# Fitting a nanobody to multiprotein-bridging factor 1

This site on multiprotein-bridging factor 1 mixes oily leucines with charged glutamates and small polar side chains, spread across helices and loops. A binder has to cover the nonpolar surface without cutting the polar groups off from water and leaving them unpartnered.

Target sequence: MINHLRELRATRGWSQQHLADQLEVSRQSINAIETGRYDPSLPLAFKIAELFELSIEAVFVSPSREK

Starting nanobody: QVQLVESGGGLVQAGGSLRLSCAASGRIFSLLNIGWYRQAPGKQRELVAAISPEGSTEYGDFVKGRFTISRGNAKNTVYLQMNSLSVEDTAVYYCAAVVARLGRPIPTRDSQYDYWGQGTQVTVSS

Backbone model:
Amino acid sequence: MINHLRELRATRGWSQQHLADQLEVSRQSINAIETGRYDPSLPLAFKIAELFELSIEAVFVSPSREK
Amino acid sequence: QVQLVESGGGLVQAGGSLRLSCAASGRIFSLLNIGWYRQAPGKQRELVAAISPEGSTEYGDFVKGRFTISRGNAKNTVYLQMNSLSVEDTAVYYCAAVVARLGRPIPTRDSQYDYWGQGTQVTVSS
Repeated sequence: MINHLRELRATRGWSQQHLADQLEVSRQSINAIETGRYDPSLPLAFKIAELFELSIEAVFVSPSREK
Repeated sequence: QVQLVESGGGLVQAGGSLRLSCAASGRIFSLLNIGWYRQAPGKQRELVAAISPEGSTEYGDFVKGRFTISRGNAKNTVYLQMNSLSVEDTAVYYCAAVVARLGRPIPTRDSQYDYWGQGTQVTVSS
């Protein structure tokens, strides 16, 4: 899933580990989401979006809109 | 990771027009509030115009009716069309950006903007 998580994290100056700590997941999970290898669960997607004060659709690109 | 590059500045006669461009690098252009600030020598930096990801706009009080901000999403660029220029519009014009926050208004204070371009000089001669 295409997403802006890496860029948004960088706007805050956060490491992957810092973001992982905030979301209570592993750093490896953050890396997998940022690279698009793993799609977050819906609850995790909400936590991510709320942390950045954005909608889910602002952080994650809908697969139907990728093409 | 956002870089902003202004262009379109220069010398123009009073009553003339200029179009400034602000090109944003990076993948999050669609998430940015982007605005223009200006600073004349000896003066404080002041808001000219700002535009949200959704296209909402704010203008500085002095601008009313003369300038228009717009967004070219396909080109990752924000434009400032400046009409009816006067000598008092002479300044360095800066592009600035910050990630928008859901449910919050467009920031109007320069301290609320995280990314800044290098500025482009606009000089209006009489």

Residues are numbered sequentially along each chain, not by an antibody scheme, and every mutation is in the binder. All structures and outcomes here are computed predictions, plausible but unverified by measurement.

At the start, the binder's CDR1 loop sets Arg27, Ile28 and Leu31 against the target around His4, Glu7 and Leu8. From CDR3, Val99 meets target Leu8 and Thr11, while Arg101, Leu102 and Arg104 gather around target Glu53.

## Trial 1: Leu102

With histidine in place of Leu102, is the nanobody predicted to bind more tightly or more loosely?

Result: More loosely, so the starting design remains the running best. Leu102 shares a backbone hydrogen bond with target Glu53 and rests against target Leu54. The variant cannot be placed reliably, but a polar ring may be a poor substitute beside that leucine.

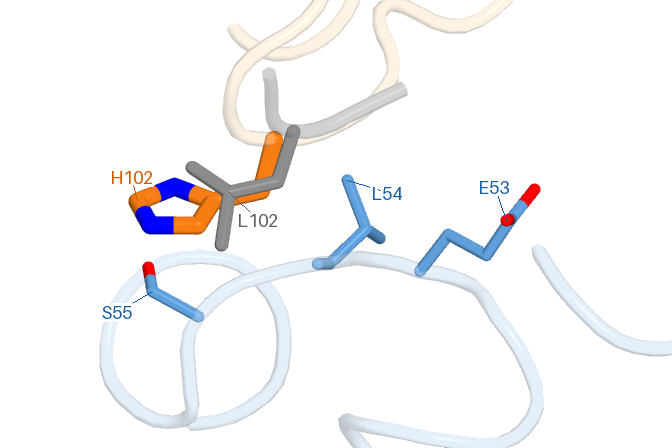
Histidine (orange) in place of Leu102 (gray), with target Glu53, Leu54 and Ser55 in blue. Each close-up shows one of several predicted models, with close polar atoms joined by dashes; some don't hold up in repeat predictions, and the text doesn't count them.

## Trial 2: Leu31 and Tyr115

Would you expect glutamate in place of Leu31 and threonine in place of Tyr115 to loosen the binder's hold?

Result: Yes, the predicted hold loosens greatly, and both are dropped. Leu31 nestles among target His4, Leu8 and Ala58, while Tyr115 grazes target Thr11. No dependable pose emerges. Burying a charge in that largely nonpolar patch is probably costly, though the mutations are not tested separately.

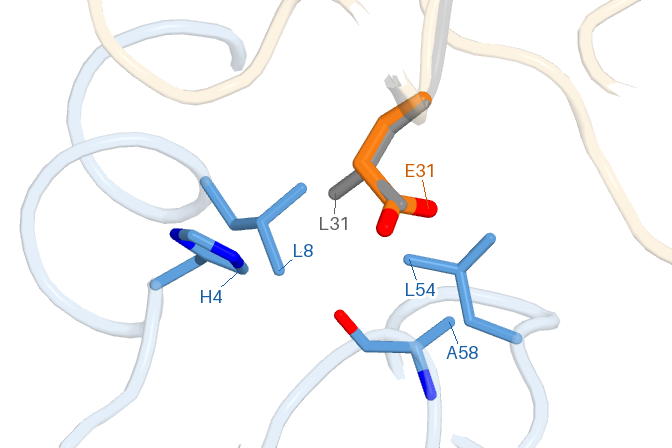
Glutamate in place of Leu31, overlaid on the earlier pose, with target His4, Leu8, Leu54 and Ala58.

## Trial 3: Ile28 and Arg104

With valine in place of Ile28 and glutamate in place of Arg104, does predicted binding go down?

Result: Yes, sharply, and neither is kept. Ile28 lies against target His4 and Glu7, and Arg104 forms a salt bridge with target Glu53. The new contacts are uncertain, but valine offers less packing surface and glutamate could repel Glu53. Either or both may be responsible.

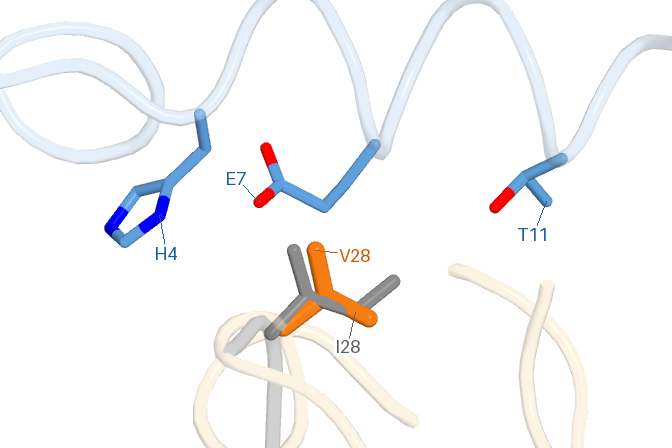
Valine in place of Ile28, with target His4, Glu7 and Thr11.

## Trial 4: Ser30 and Tyr115

Is the interaction likely to be reinforced by histidine in place of Ser30 and methionine in place of Tyr115?

Result: Yes, it is predicted to strengthen, and this becomes the running best. Ser30 has no steady partner, whereas His30 leans on target His4. Met115 settles against target Thr11, which tyrosine only brushes. Elsewhere, binder Val99 gains contact with target Leu54, and binder Leu31 loses target His4. Added packing plausibly explains the gain, but neither mutation can be credited alone.

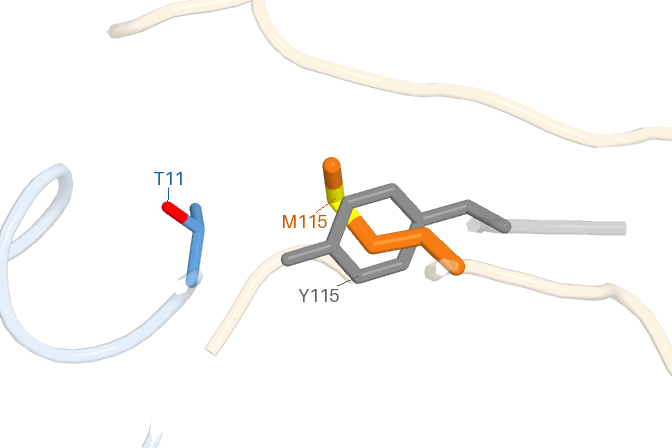
Methionine in place of Tyr115, with target Thr11.

## Trial 5: Leu102

Is tyrosine in place of Leu102 a predicted improvement over the running best?

Result: No, it is a step backward, and leucine stays. The backbone hydrogen bond with target Glu53 survives, so the contacts do not explain the loss. Taken with histidine, this suggests that polar rings suit the position less well than leucine.

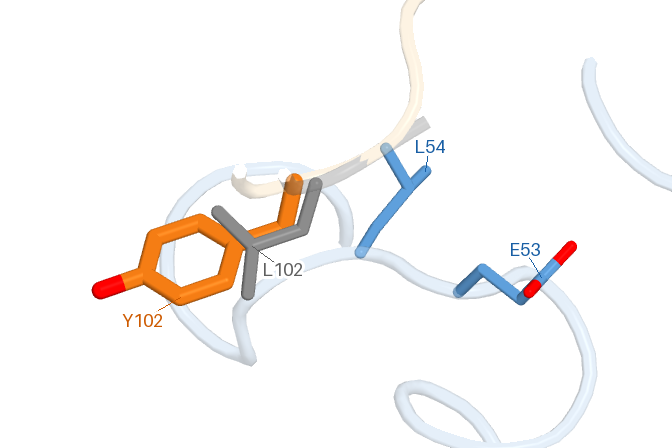
Tyrosine in place of Leu102, with target Glu53 and Leu54.

## Trial 6: Arg104

Would glycine in place of Arg104 make modelled binding worse or better?

Result: Worse, so the running best is unchanged. The salt bridge to target Glu53 disappears, and glycine makes no lasting contact. Losing a positive charge near the acid probably hurts, and glycine may also make the loop floppier.

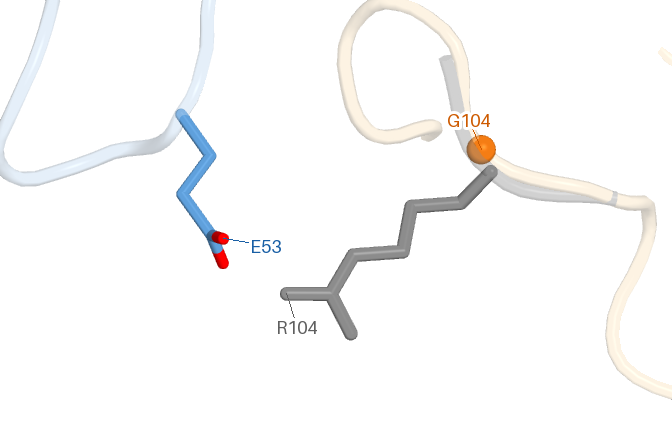
Glycine in place of Arg104, with target Glu53.

## Trial 7: Arg27 and Ile28

Relative to the running best, do phenylalanine in place of Arg27 and tyrosine in place of Ile28 give a tighter or a looser binder?

Result: Far looser in the prediction, and both are discarded. Arg27 hydrogen-bonds to the backbone of target Asn3 and pairs with the charge of target Glu7, while Ile28 sits against target His4 and Glu7. The variant finds no convincing placement. Two bulky rings may crowd this region, though their separate effects are unknown.

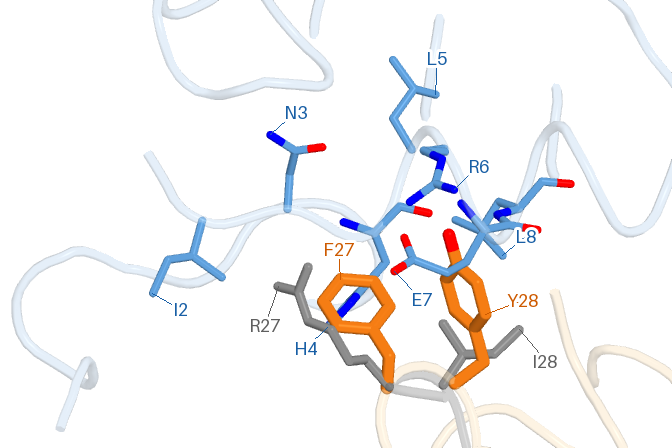
Phenylalanine in place of Arg27 and tyrosine in place of Ile28, overlaid on the earlier pose, with target Ile2 through Leu8.

## Trial 8: Ile28 and Arg101

Would you expect glutamine in place of Ile28 and tyrosine in place of Arg101 to loosen the hold?

Result: Yes, the computed hold is much looser, and neither carries forward. Ile28 supplies nonpolar contact with target His4 and Glu7, and Arg101 lies along target Glu53 in a salt bridge. The new arrangement is unresolved, but added polarity at one position and lost charge at the other could weaken both loops' contacts.

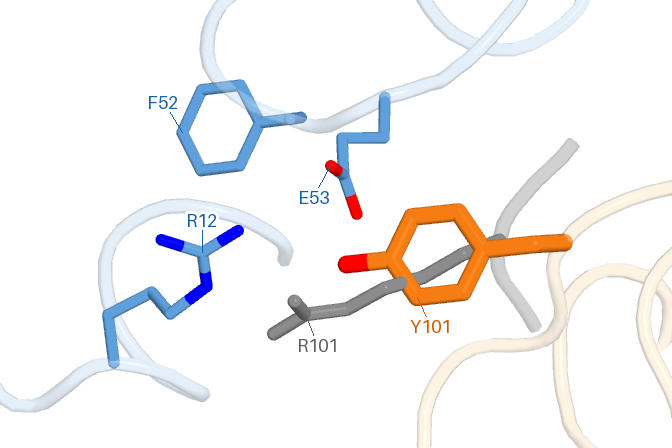
Tyrosine in place of Arg101, overlaid on the earlier pose, with target Arg12, Phe52 and Glu53.

## Trial 9: Arg27 and Arg101

With leucine in place of both Arg27 and Arg101, does predicted binding go down?

Result: Yes, it goes down, and both arginines stay. Leu27 hydrogen-bonds through its backbone to target Glu7, and Leu101 still touches target Glu53. Both salt bridges vanish, along with the bond to target Asn3. Those losses are a likely cause, but need not matter equally.

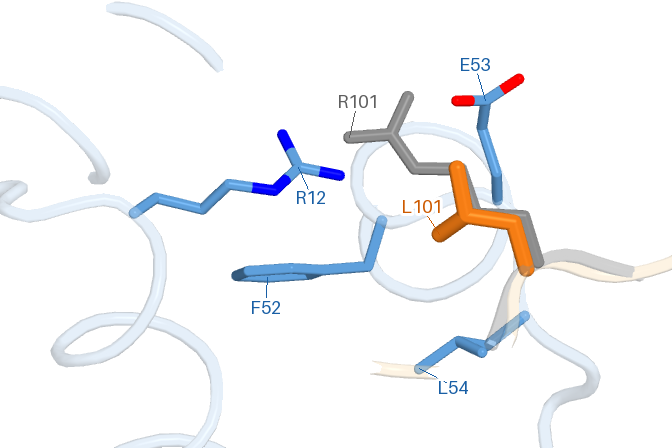
Leucine in place of Arg101, with target Arg12, Phe52, Glu53 and Leu54.

## Trial 10: Ala100 and Arg104

Is the interaction likely to be reinforced by valine in place of Ala100 and lysine in place of Arg104?

Result: Yes, the modelled interaction strengthens, and both join the running best. Alanine skims target Leu54, and valine extends that light touch to target Phe52 and Glu53. Lys104 keeps a positive charge but only grazes Glu53, giving up the salt bridge. Binder Arg101 also no longer sits close to target Arg12. A fuller fit and less repulsion may both help.

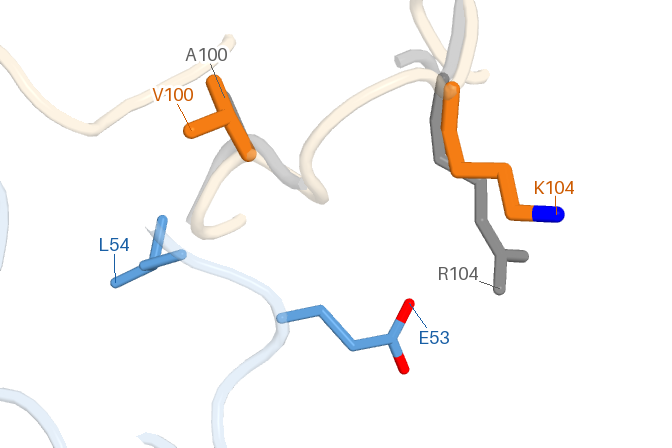
Valine in place of Ala100 and lysine in place of Arg104, with target Glu53 and Leu54.

## Trial 11: Ile28 and Val100

Is the variant with threonine in place of Ile28 and lysine in place of Val100 a predicted improvement?

Result: No, it is a large step backward and is set aside. Its pose is too uncertain to read. Threonine adds a hydroxyl where isoleucine meets target His4 and Glu7, and lysine adds length and charge where valine brushes target Phe52, Glu53 and Leu54. Either could spoil a nonpolar fit.

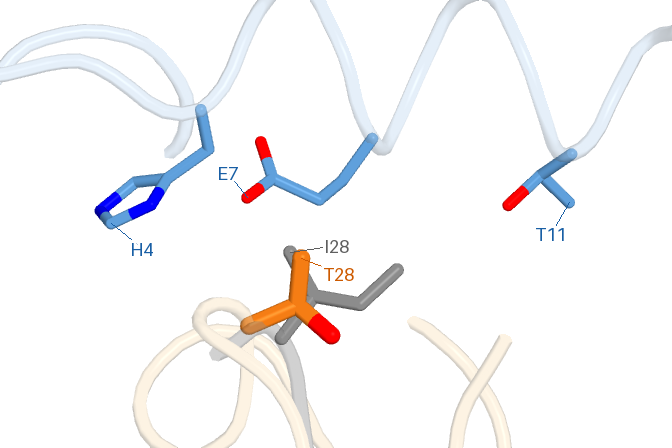
Threonine in place of Ile28, with target His4, Glu7 and Thr11.

## Trial 12: Val99

Would leucine in place of Val99 make computed binding worse or better?

Result: Worse, so valine stays. Valine reaches target Leu8, Thr11 and Leu54, whereas leucine loses Leu54 despite being larger. Shape seems to matter here, with valine's branch close to the backbone fitting better.

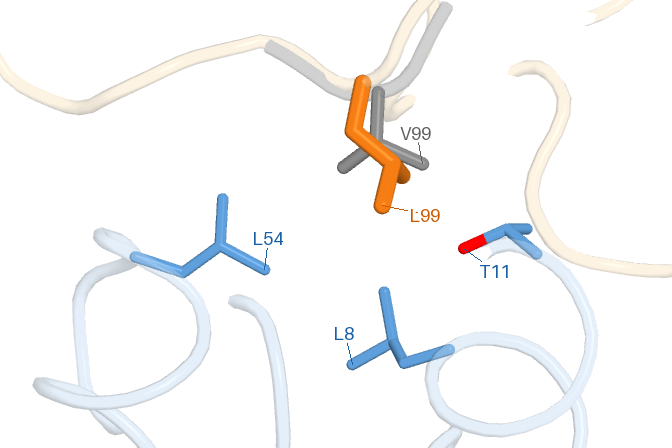
Leucine in place of Val99, with target Leu8, Thr11 and Leu54.

## Trial 13: Val100

Does alanine in place of Val100 give a tighter or a looser binder than the running best?

Result: Looser, by prediction, and valine is retained. Alanine keeps faint contact with target Glu53 and Leu54 but loses target Phe52. Because binder Lys104 remains, this reversal isolates a benefit from valine, perhaps through its extra bulk or a steadier loop.

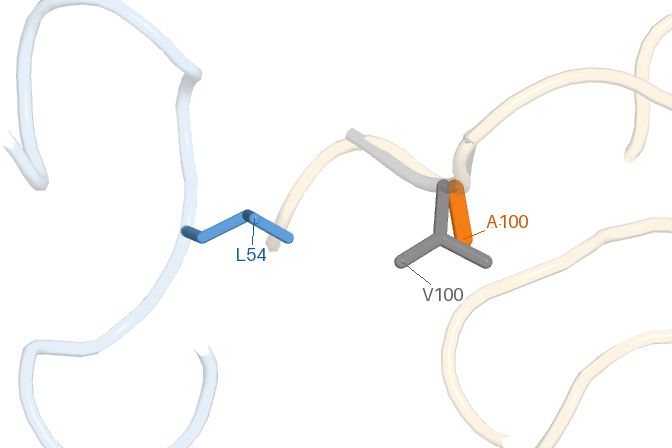
Alanine in place of Val100, with target Leu54.

## Trial 14: Arg101

Would you expect asparagine in place of Arg101 to loosen the hold?

Result: Yes, the predicted hold loosens greatly, and arginine stays. Asparagine still rests against target Glu53 but, being neutral, cannot form the salt bridge. That charge pair appears important. Arginine's long carbon stem may count too, since the earlier variant with leucine here loses less, albeit in a different background.

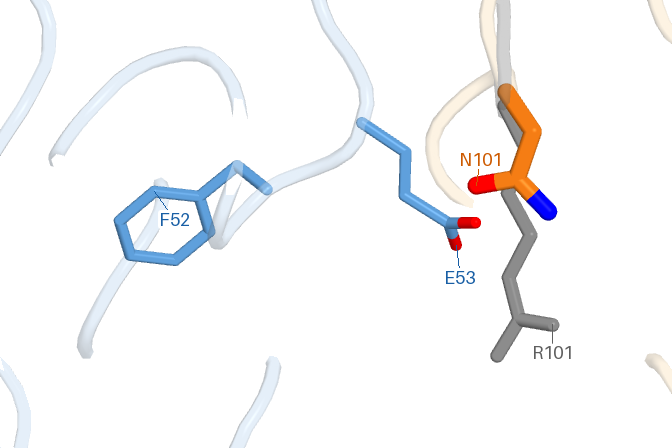
Asparagine in place of Arg101, with target Phe52 and Glu53.

## Trial 15: Arg27

With histidine in place of Arg27, does predicted binding go down?

Result: No, it stays about level, and the running best keeps arginine. In this comparison Arg27 touches target His4 and forms a salt bridge with target Glu7. Histidine instead hydrogen-bonds to Glu7 through both backbone and side chain, which may compensate.

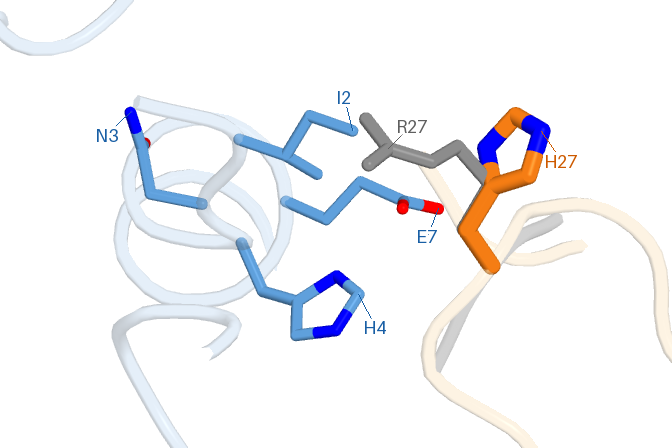
Histidine in place of Arg27, with target Ile2, Asn3, His4 and Glu7.

## Trial 16: Asp114

Is the interaction likely to be reinforced by asparagine in place of Asp114?

Result: Yes, it is predicted to be reinforced, and asparagine enters the running best. Aspartate hardly reaches target Thr11, whereas asparagine hydrogen-bonds to its backbone. An amide can donate a hydrogen bond to a backbone carbonyl and a carboxylate cannot, which probably explains the gain.

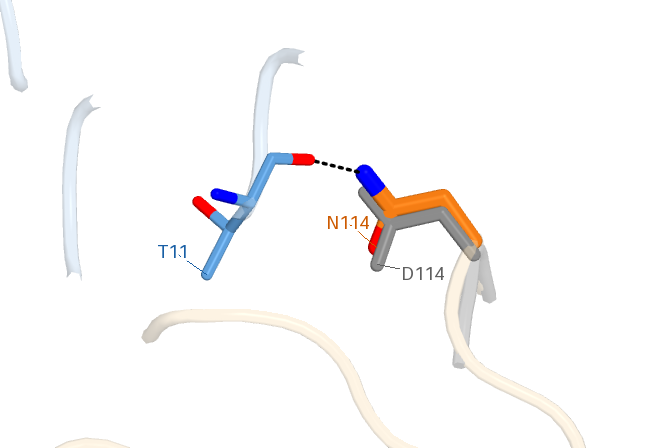
Asparagine in place of Asp114, with target Thr11.

## Trial 17: Arg27

Is asparagine in place of Arg27 a predicted improvement over the running best?

Result: No, it is roughly on par, and arginine remains. The bond to the backbone of target Asn3 and the salt bridge with target Glu7 give way to a hydrogen bond from the binder's backbone to Glu7. As with histidine, this salt bridge appears replaceable.

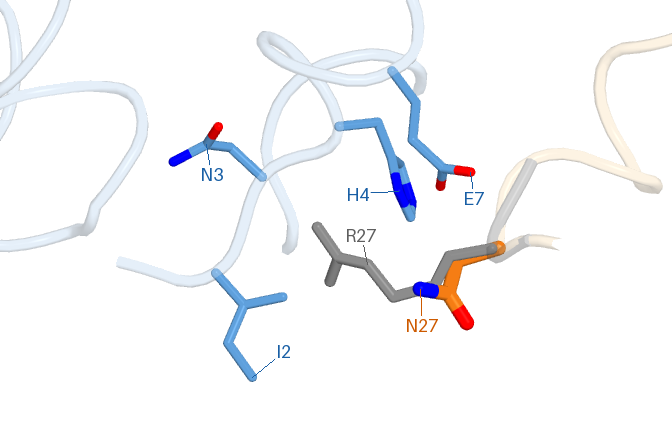
Asparagine in place of Arg27, with target Ile2, Asn3, His4 and Glu7.

## The overall best design

The best design comes from trial 16 and carries His30, Val100, Lys104, Asn114 and Met115. It is predicted to bind far better than the starting nanobody, with moderate confidence in the modelled interface.

Final sequence: QVQLVESGGGLVQAGGSLRLSCAASGRIFHLLNIGWYRQAPGKQRELVAAISPEGSTEYGDFVKGRFTISRGNAKNTVYLQMNSLSVEDTAVYYCAAVVVRLGKPIPTRDSQYNMWGQGTQVTVSS

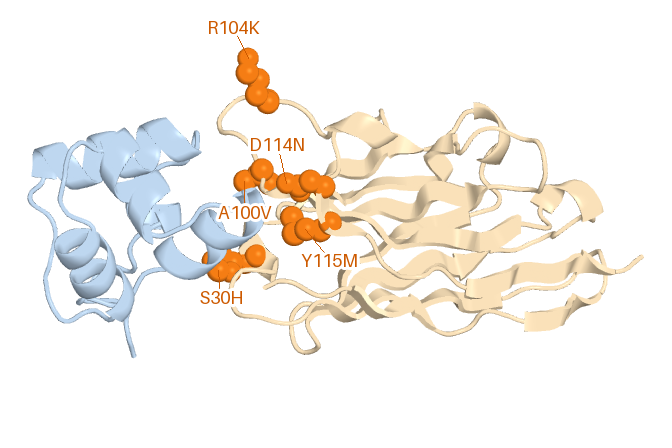
The final complex, with the target pale blue, the binder pale orange and the side chains that differ from the start as orange spheres.

## What does this target want from a binder?

Around target Glu53 and Leu54, the predictions favor a binder with Arg101 for its salt bridge, Leu102 for packing alongside a backbone hydrogen bond, and compact valines at 99 and 100. A positive side chain at 104 seems useful, though lysine is not shown to beat arginine on its own. At target Thr11, they favor a neutral hydrogen-bond donor at binder position 114. The binder's Met115 adds packing there and its His30 does so at target His4, but these are supported only as a pair.

In CDR1, the predictions favor keeping nonpolar Ile28 and Leu31. Every variant that replaces either fares far worse, although each also carries a second mutation. Binder position 27 is more tolerant, accepting arginine, histidine or asparagine opposite target Glu7.

The predictions argue against polar rings at 102, leucine at 99, alanine at 100, glycine at 104 and, most strongly among single mutations, a short neutral side chain at 101.